# Reading a minibinder's interface with an RlpA-like protein

The starting design is a 93-residue helical minibinder that rests its first and third helices against the target, an RlpA-like double-psi beta-barrel domain-containing protein from Agaricomycetidae. All structures and outcomes here are computed predictions, with no assay behind them.

Target sequence: MVAKVLRGLTFVLSVSFWSTGVLGALEDINEIQSRDVPTPGQPVSGGFATYFSQNGLAGACGQVHADSALIAAMDIAIFSNSLCGQLVRITNTQNQKNVTVAIADECSTCQNAESIDLSLGAFEAIADLEQGTVPIMWTLL

Starting design: QHVSEQDIQELETRLAMLENRLQDAYRYARENGGDGDEDIEDVMEDAMNADDEDADEETRRRHQFYRKQANRIENLYFIIYPRRRRIAEALAQ

Structure prediction before any mutation:
């Protein structure tokens, strides 16, 4: 029964609807599904933390947070709306301070996939703002 | 305090990475905003000053896009300026 449903749907839709441009939509879905989301509990290293203020502009998860809220913007290679509200524990590898934050936004200009843009409150929990950027490791919880 | 030559090189490397991020942010705003070859700083400033009360939905979305990009660029400058200052101070010692 499972093979019937999956093959029936895929075969009928793919063959019957080729003239509707369904392939383009499937390609977009496949591209989204291939994002490299790290395994919960697995440490991620090689990234840097920076900081941001929303200044009243909602993030990709749709909410506006105070600067004191503990939130993060994740690199676009990792981010999807399904991650909104998920928790990340972030450790500054220079001083071993850590903070746990909720994912609230995507970062289109992060340095690499391992880098995280932190709210002011989250960054201040692990670093001085005058440092600007610090090396980190992190774990999706 | 005295800043070593090696410390200055590390600061410069980190600054170059941040400057590349800033250029990437400007390029992203230019390429995704739909206003072509207009001066991107003028376009973002216009969006930040705009009154969206009577704007249609497409104009409102475009202004929201530029406001968010302007905010990202401002956040990057906030990080970059103290590092530029630290390097300038270290070279003056």
């Amino acid at each position: 029964m499972v093979a019937k449903v999956l093959r029936g749907l895929t075969f009928v839709l793919s063959v019957s609807f080729w003239s509707t441009g369904v392939l383009g939509a499937l390609e977009d879905i496949n591209e989204i599904q291939s994002r490299d989301v790290p395994t919960p509990g697995q440490p991620v290293s090689g990234g840097f933390a920076t900081y941001f203020s929303q200044n009243g502009l909602a993030g990709a998860c749709g909410q506006v947070h105070a600067d004191s809220a503990l939130i993060a913007a994740m690199d676009i290679a990792i981010f999807s709306n399904s991650l909104c509200g998920q928790l990340v524990r972030i450790t500054n590898t220079q001083n071993q301070k850590n903070v746990t934050v909720a994912i609230a936004d995507e970062c289109s200009t992060c340095q690499n996939a391992e880098s995280i843009d932190l709210s002011l409150g989250a960054f201040e929990a692990i670093a001085d703002l005058e440092q600007g950027t610090v090396p980190i490791m992190w774990t999706l919880l | 305090q005295h800043v070593s030559e090696q410390d200055i090189q590390e600061l410069e490397t980190r600054l170059a990475m941040l400057e590349n991020r800033l250029q990437d942010a400007y390029r992203y705003a230019r390429e995704n905003g739909g206003d072509g070859d207009e001066d991107i700083e003028d376009v973002m400033e216009d969006a930040m000053n705009a009154d969206d009360e009577d704007a249609d939905e497409e104009t409102r979305r475009r202004h929201q896009f530029y406001r968010k990009q302007a905010n990202r660029i401002e956040n990057l400058y906030f990080i970059i300026y103290p590092r530029r200052r630290r390097i300038a101070e270290a070279l003056a010692q």

On helix 1, binder Met17 lies against target Phe48 and Gln111, Arg21 hydrogen-bonds to target Thr50 and the Thr109 backbone, and Tyr28 covers target Ser108. On helix 3, binder Lys68 forms a salt bridge with target Asp105, while Asn71 and Asn75 meet the target's Phe52–Leu57 stretch. Binder Ile79, Arg83 and Arg86 reach the target's Glu130–Gly132 segment.

All mutations are in the binder. Each variant is built on and compared with the parent sequence, the best design up to that point.

## Variant 1

Q: What does Arg14Lys + Arg86Phe do?

A: Predicted affinity falls. Arg14 only grazes target Phe48 and Thr133, while Arg86 hydrogen-bonds to the backbone of target Glu130. Lysine keeps the charge, but phenylalanine's ring cannot donate that bond. The variant has no reliable pose, and neither mutation can be singled out.

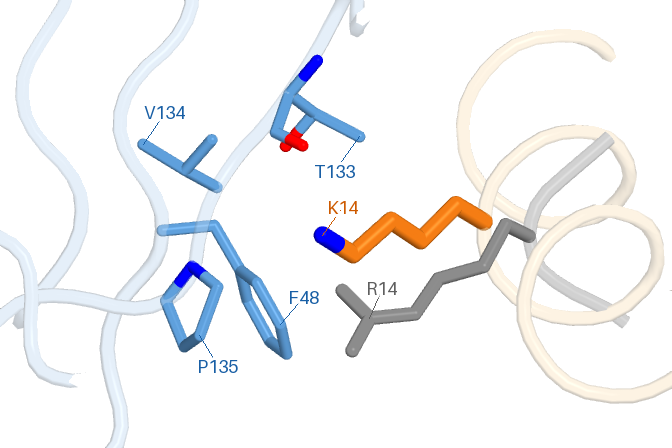
Arg14Lys near target Phe48 and Thr133, with the old side chain gray, the new one orange and target residues blue. Each close-up shows one of several predicted models, with close polar atoms joined by dashes; only those that persist from model to model count as bonds in the text.

## Variant 2

Q: How does Arg21Pro + Phe78Trp fare?

A: The calculation disfavors it and cannot place it with confidence. Proline gives up Arg21's hydrogen bonds to target Thr50 and Thr109 and tends to distort helices. Tryptophan also enlarges a residue that just brushes target Tyr51, so either could contribute.

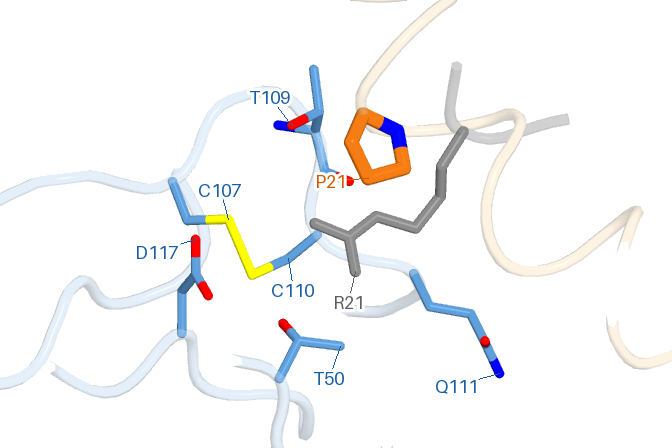
Arg21Pro beside target Thr50, Thr109 and Cys110.

## Variant 3

Q: What follows from Ala25Ser + Arg72Asn?

A: This variant is predicted to bind more tightly. Ala25 scarcely reaches target Thr109, whereas serine sits against it and adds a hydrogen bond, as suits a small hydroxyl facing another. Asn72 gives up arginine's hydrogen bond to target Ser108 and only skims it.

Elsewhere, binder Arg21 gains a salt bridge to target Asp117, Tyr28 reaches target Thr109, and Asn71 bonds to the target's Gln54 backbone. Arg21 loses touch with target Gln111, and Ile79 with target Thr50. The credit cannot be divided, and both mutations enter the parent sequence.

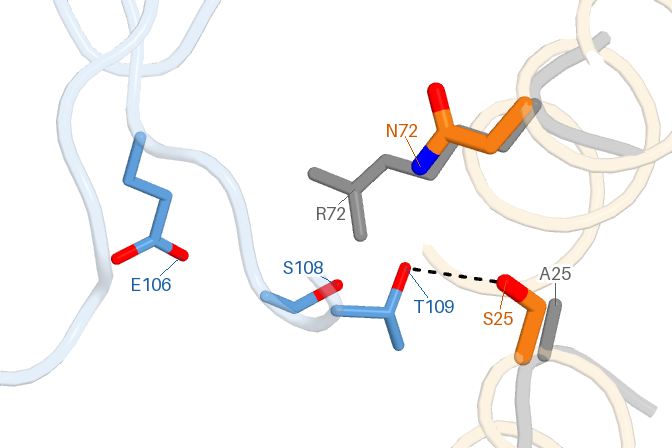
Ala25Ser and Arg72Asn near target Ser108 and Thr109.

## Variant 4

Q: What is the effect of Asp7Glu + Asn72Arg?

A: It brings a large predicted loss, with no dependable pose. Asp7 has no stable target contact, and Asn72 only skims target Ser108. The returning arginine may fit poorly now that Ser25 is present, but it bonds to Ser108 in the starting design, and Glu7 could also be responsible.

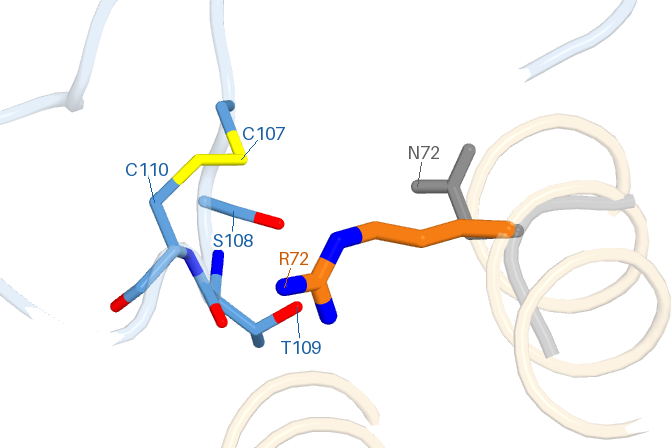
Asn72Arg beside target Ser108 and Thr109.

## Variant 5

Q: How does Arg21Tyr + Asn75Ile compare with the parent sequence?

A: Predicted affinity decreases sharply, and the pose becomes uncertain. Tyrosine cannot replace Arg21's salt bridge to target Asp117, and isoleucine's side chain cannot replace Asn75's hydrogen bond to the target's Ser53 backbone. Either loss might suffice.

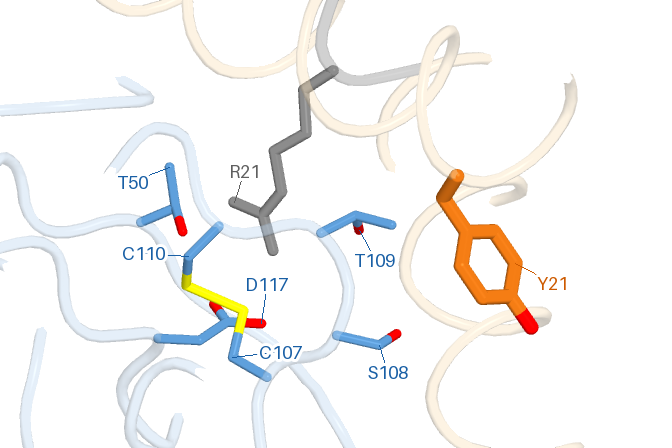
Arg21Tyr near target Thr50, Thr109 and Asp117.

## Variant 6

Q: What does Pro82Leu do?

A: It is disfavored by the calculation. Pro82 makes no lasting target contact and the variant has no trustworthy pose, so contacts do not explain this. Proline may shape helix 3 in a way that positions its neighbors.

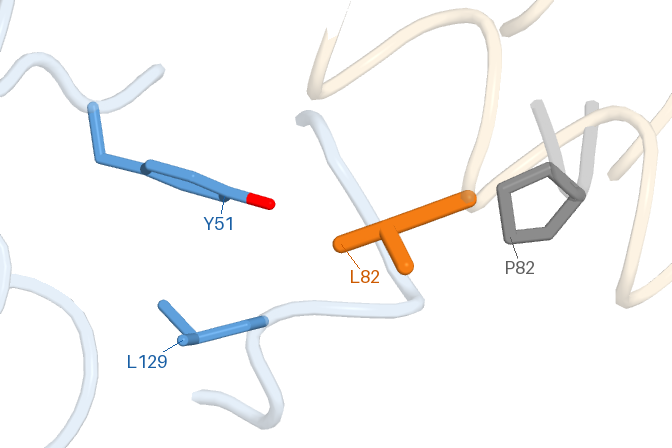
Pro82Leu near target Tyr51 and Leu129.

## Variant 7

Q: What happens with Asn75Leu?

A: The variant is predicted to bind far more weakly, with no settled placement. Asn75 rests against target Phe52 and hydrogen-bonds to the Ser53 backbone. Leucine is similar in size but nonpolar, so it probably leaves that backbone group without a partner.

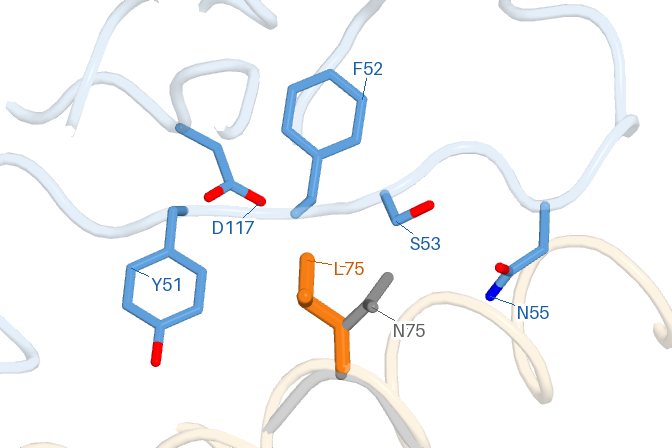
Asn75Leu beside target Phe52 and Ser53.

## Variant 8

Q: How does Arg14Ile fare?

A: Predicted affinity falls steeply, and no clear pose emerges. In the parent sequence, Arg14 leans on target Thr133. A branched, nonpolar side chain may suit this polar loop residue poorly, though so modest a contact hardly explains the size of the loss.

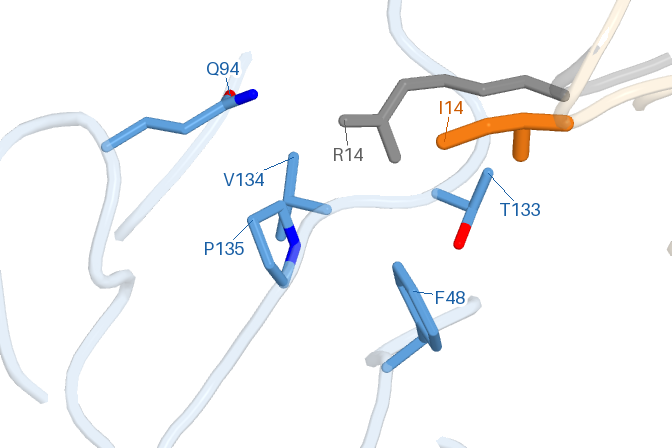
Arg14Ile near target Phe48 and Thr133.

## Variant 9

Q: What results from Arg21His + Ser25Met?

A: The pair is strongly disfavored by the calculation, leaving the pose unresolved. Histidine is shorter than arginine and usually neutral, so it is unlikely to bridge target Thr50, Thr109 and Asp117. Methionine replaces Ser25's hydroxyl with bulk beside target Thr109. Their effects cannot be separated.

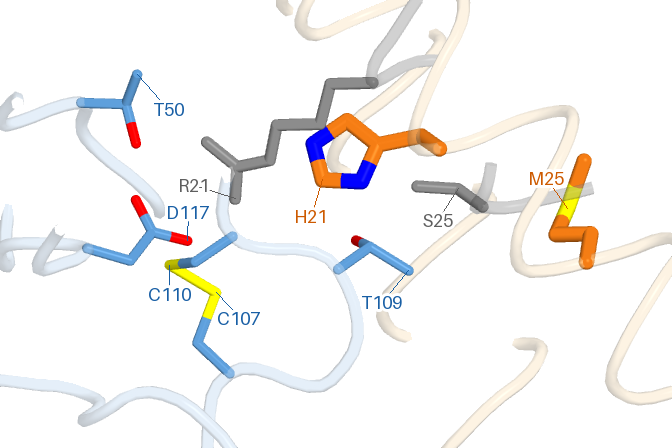
Arg21His and Ser25Met near target Thr50, Thr109 and Asp117.

## Variant 10

Q: What is the effect of Asn75Tyr?

A: A large predicted loss results, without a credible pose. An aromatic ring might seem a good partner for target Phe52, but tyrosine's hydroxyl lies much farther out than asparagine's amide. It probably crowds the site and misses the target's Ser53 backbone.

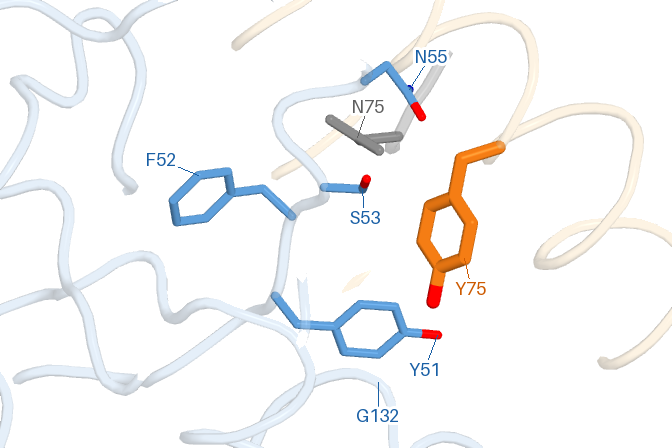
Asn75Tyr beside target Tyr51, Phe52 and Ser53.

## Variant 11

Q: How does Ile79Leu compare?

A: Predicted affinity decreases greatly, and the binder is no longer placed reliably. Ile79 nestles against target Tyr51 and Gly132. Leucine is equally large and hydrophobic but branches one carbon farther out, which suggests that exact shape matters here.

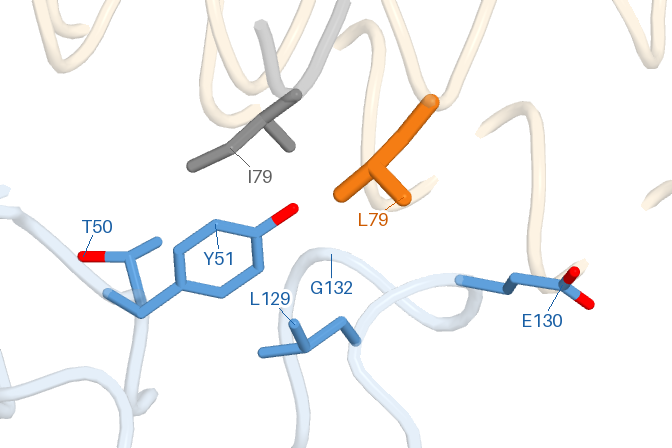
Ile79Leu near target Tyr51 and Gly132.

## Variant 12

Q: What does Tyr28Thr do?

A: The calculation strongly disfavors it and finds no convincing pose. Tyr28 spreads its ring across target Ser108 and Thr109. Threonine retains a hydroxyl but is probably too short to cover this loop.

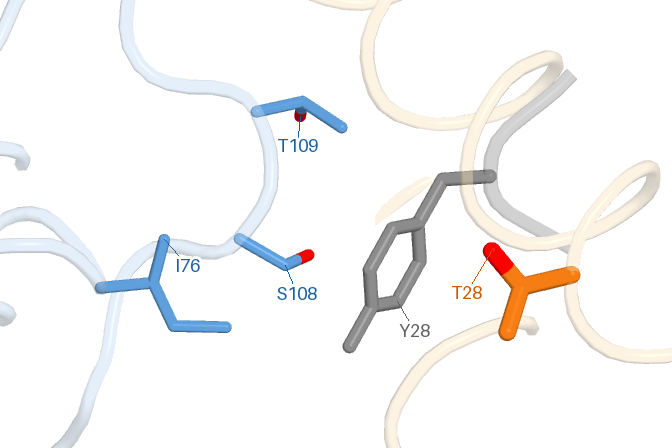
Tyr28Thr beside target Ser108 and Thr109.

## Variant 13

Q: What happens with Arg21Leu?

A: It is predicted to bind much more weakly, and its placement is unclear. Leucine suits a helix, but its side chain can neither hydrogen-bond to target Thr50 and Thr109 nor pair with Asp117. This lone mutation suggests that arginine's long reach and polar tip matter, consistent with the paired variants carrying proline, tyrosine or histidine here.

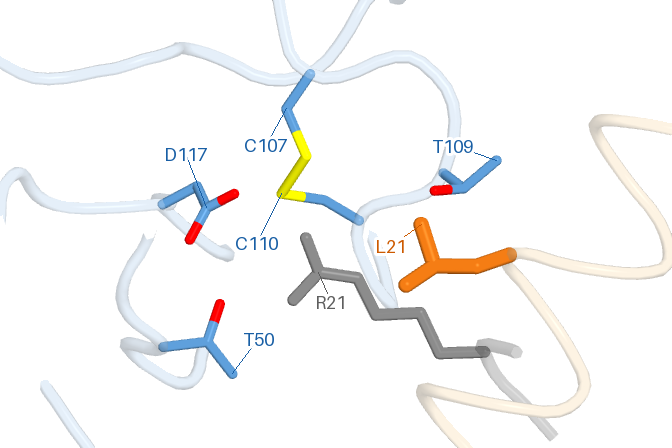
Arg21Leu near target Thr50, Thr109 and Asp117.

## Variant 14

Q: How does Arg83Asp fare?

A: Predicted affinity falls a long way, and no firm pose remains. Arg83 hydrogen-bonds to the backbone of target Gln131. Aspartate is short, cannot donate to a backbone carbonyl, and may be repelled by nearby target Glu130.

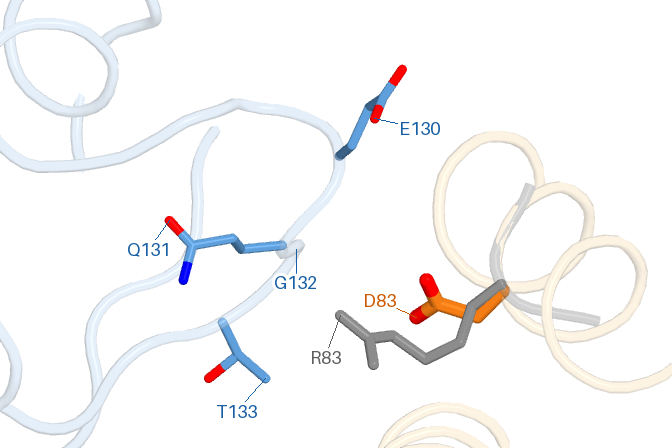
Arg83Asp beside target Glu130 and Gln131.

## Variant 15

Q: What follows from Asn75Glu?

A: The outcome is a large predicted loss, with an undetermined pose. Glutamate is polar, but it is longer, charged and lacks asparagine's donor group. Together with leucine and tyrosine, it suggests that target Phe52 and the Ser53 backbone call for a compact, neutral amide.

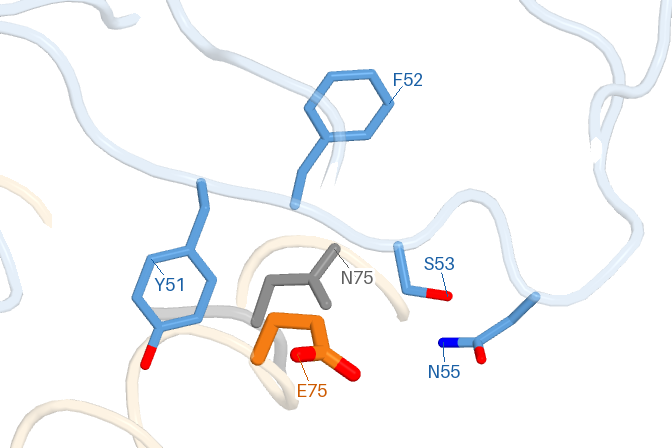
Asn75Glu near target Phe52, Ser53 and Asn55.

## Variant 16

Q: What is the effect of Arg14Asn?

A: Predicted affinity rises sharply. Asparagine lies against target Thr133, just as arginine does. Elsewhere, binder Arg21 gains contact with target Cys110 and Gln111 but loses its packing against Thr109 and its salt bridge to Asp117. Binder Tyr28 also reaches target Ile76.

These contacts do not clearly explain the gain. Given the isoleucine result, a short polar side chain may let helix 1 settle better than a long or nonpolar one. Asn14 joins the parent sequence.

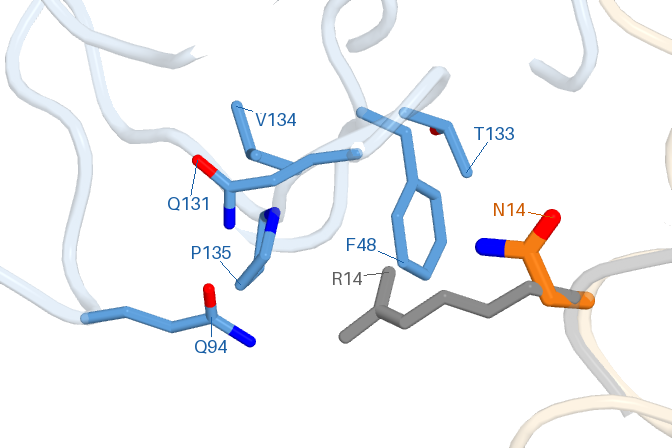
Arg14Asn near target Phe48, Gln94 and Thr133.

## Variant 17

Q: What does Arg83Gln do?

A: It is strongly favored by the calculation. In the current parent sequence, Arg83 hydrogen-bonds to the backbone of target Leu129, Glu130 and Gln131 and lies against Gln131. Glutamine keeps only the Glu130 bond. The pose shifts, binder Glu10 gains a hydrogen bond to target Gln94, and Tyr28 leaves target Ile76.

Unlike aspartate, glutamine remains a donor, and its smaller size relative to arginine may permit better seating overall. Gln83 is carried forward.

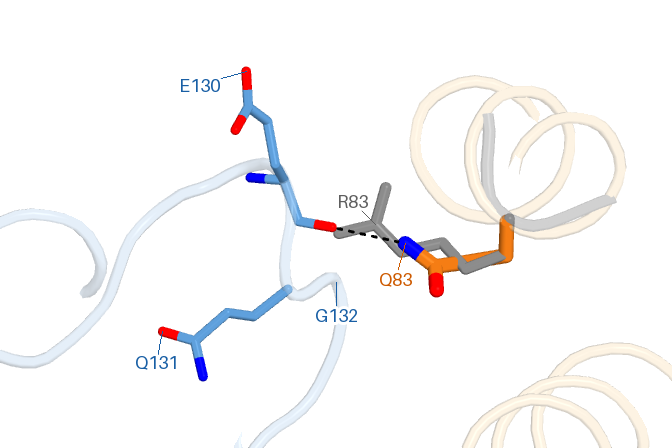
Arg83Gln beside target Glu130, Gln131 and Gly132.

## The final design

The best design overall carries Arg14Asn + Ala25Ser + Arg72Asn + Arg83Gln. It is predicted to bind far more tightly than the starting design, with a confidently modelled interface that includes the salt bridge from binder Arg21 to target Asp117.

Final sequence: QHVSEQDIQELETNLAMLENRLQDSYRYARENGGDGDEDIEDVMEDAMNADDEDADEETRRRHQFYRKQANNIENLYFIIYPQRRRIAEALAQ

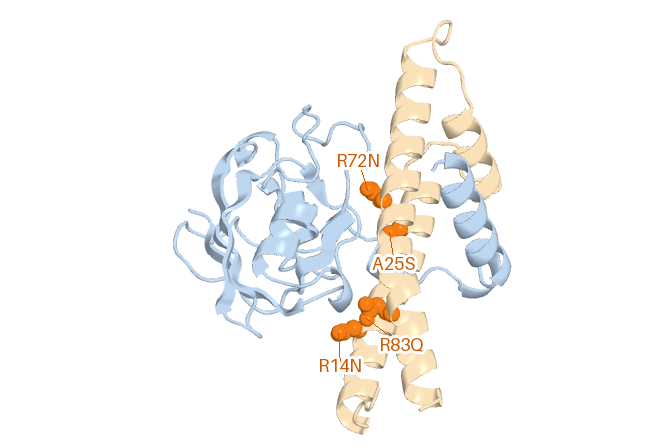
The whole final complex, with the target pale blue, the binder pale orange and side chains that differ from the start as orange spheres.

## What this target wants from a binder

On binder helix 1, the predictions favor arginine at 21 to link target Thr50, Thr109 and Asp117, a broad ring at 28 over target Ser108 and Thr109, and a short polar residue at 14 beside target Thr133. Serine at 25 bonds to target Thr109, though it is favored only in combination with Asn72.

On helix 3, they favor asparagine at 75 for the target's Ser53 backbone, isoleucine at 79 against target Tyr51 and Gly132, proline over leucine at 82, and a neutral donor such as glutamine at 83 for the target's Glu130 backbone. Binder Met17, Lys68, Asn71 and Arg86 also hold their contacts, but none is tested alone.

The predictions argue against nonpolar replacements at 14, 21 and 75, acidic ones at 75 and 83, added bulk at 75, a small residue at 28, and even the switch to leucine at 79. They favor well-placed hydrogen bonds, often to the target's backbone, supported by closely fitted packing.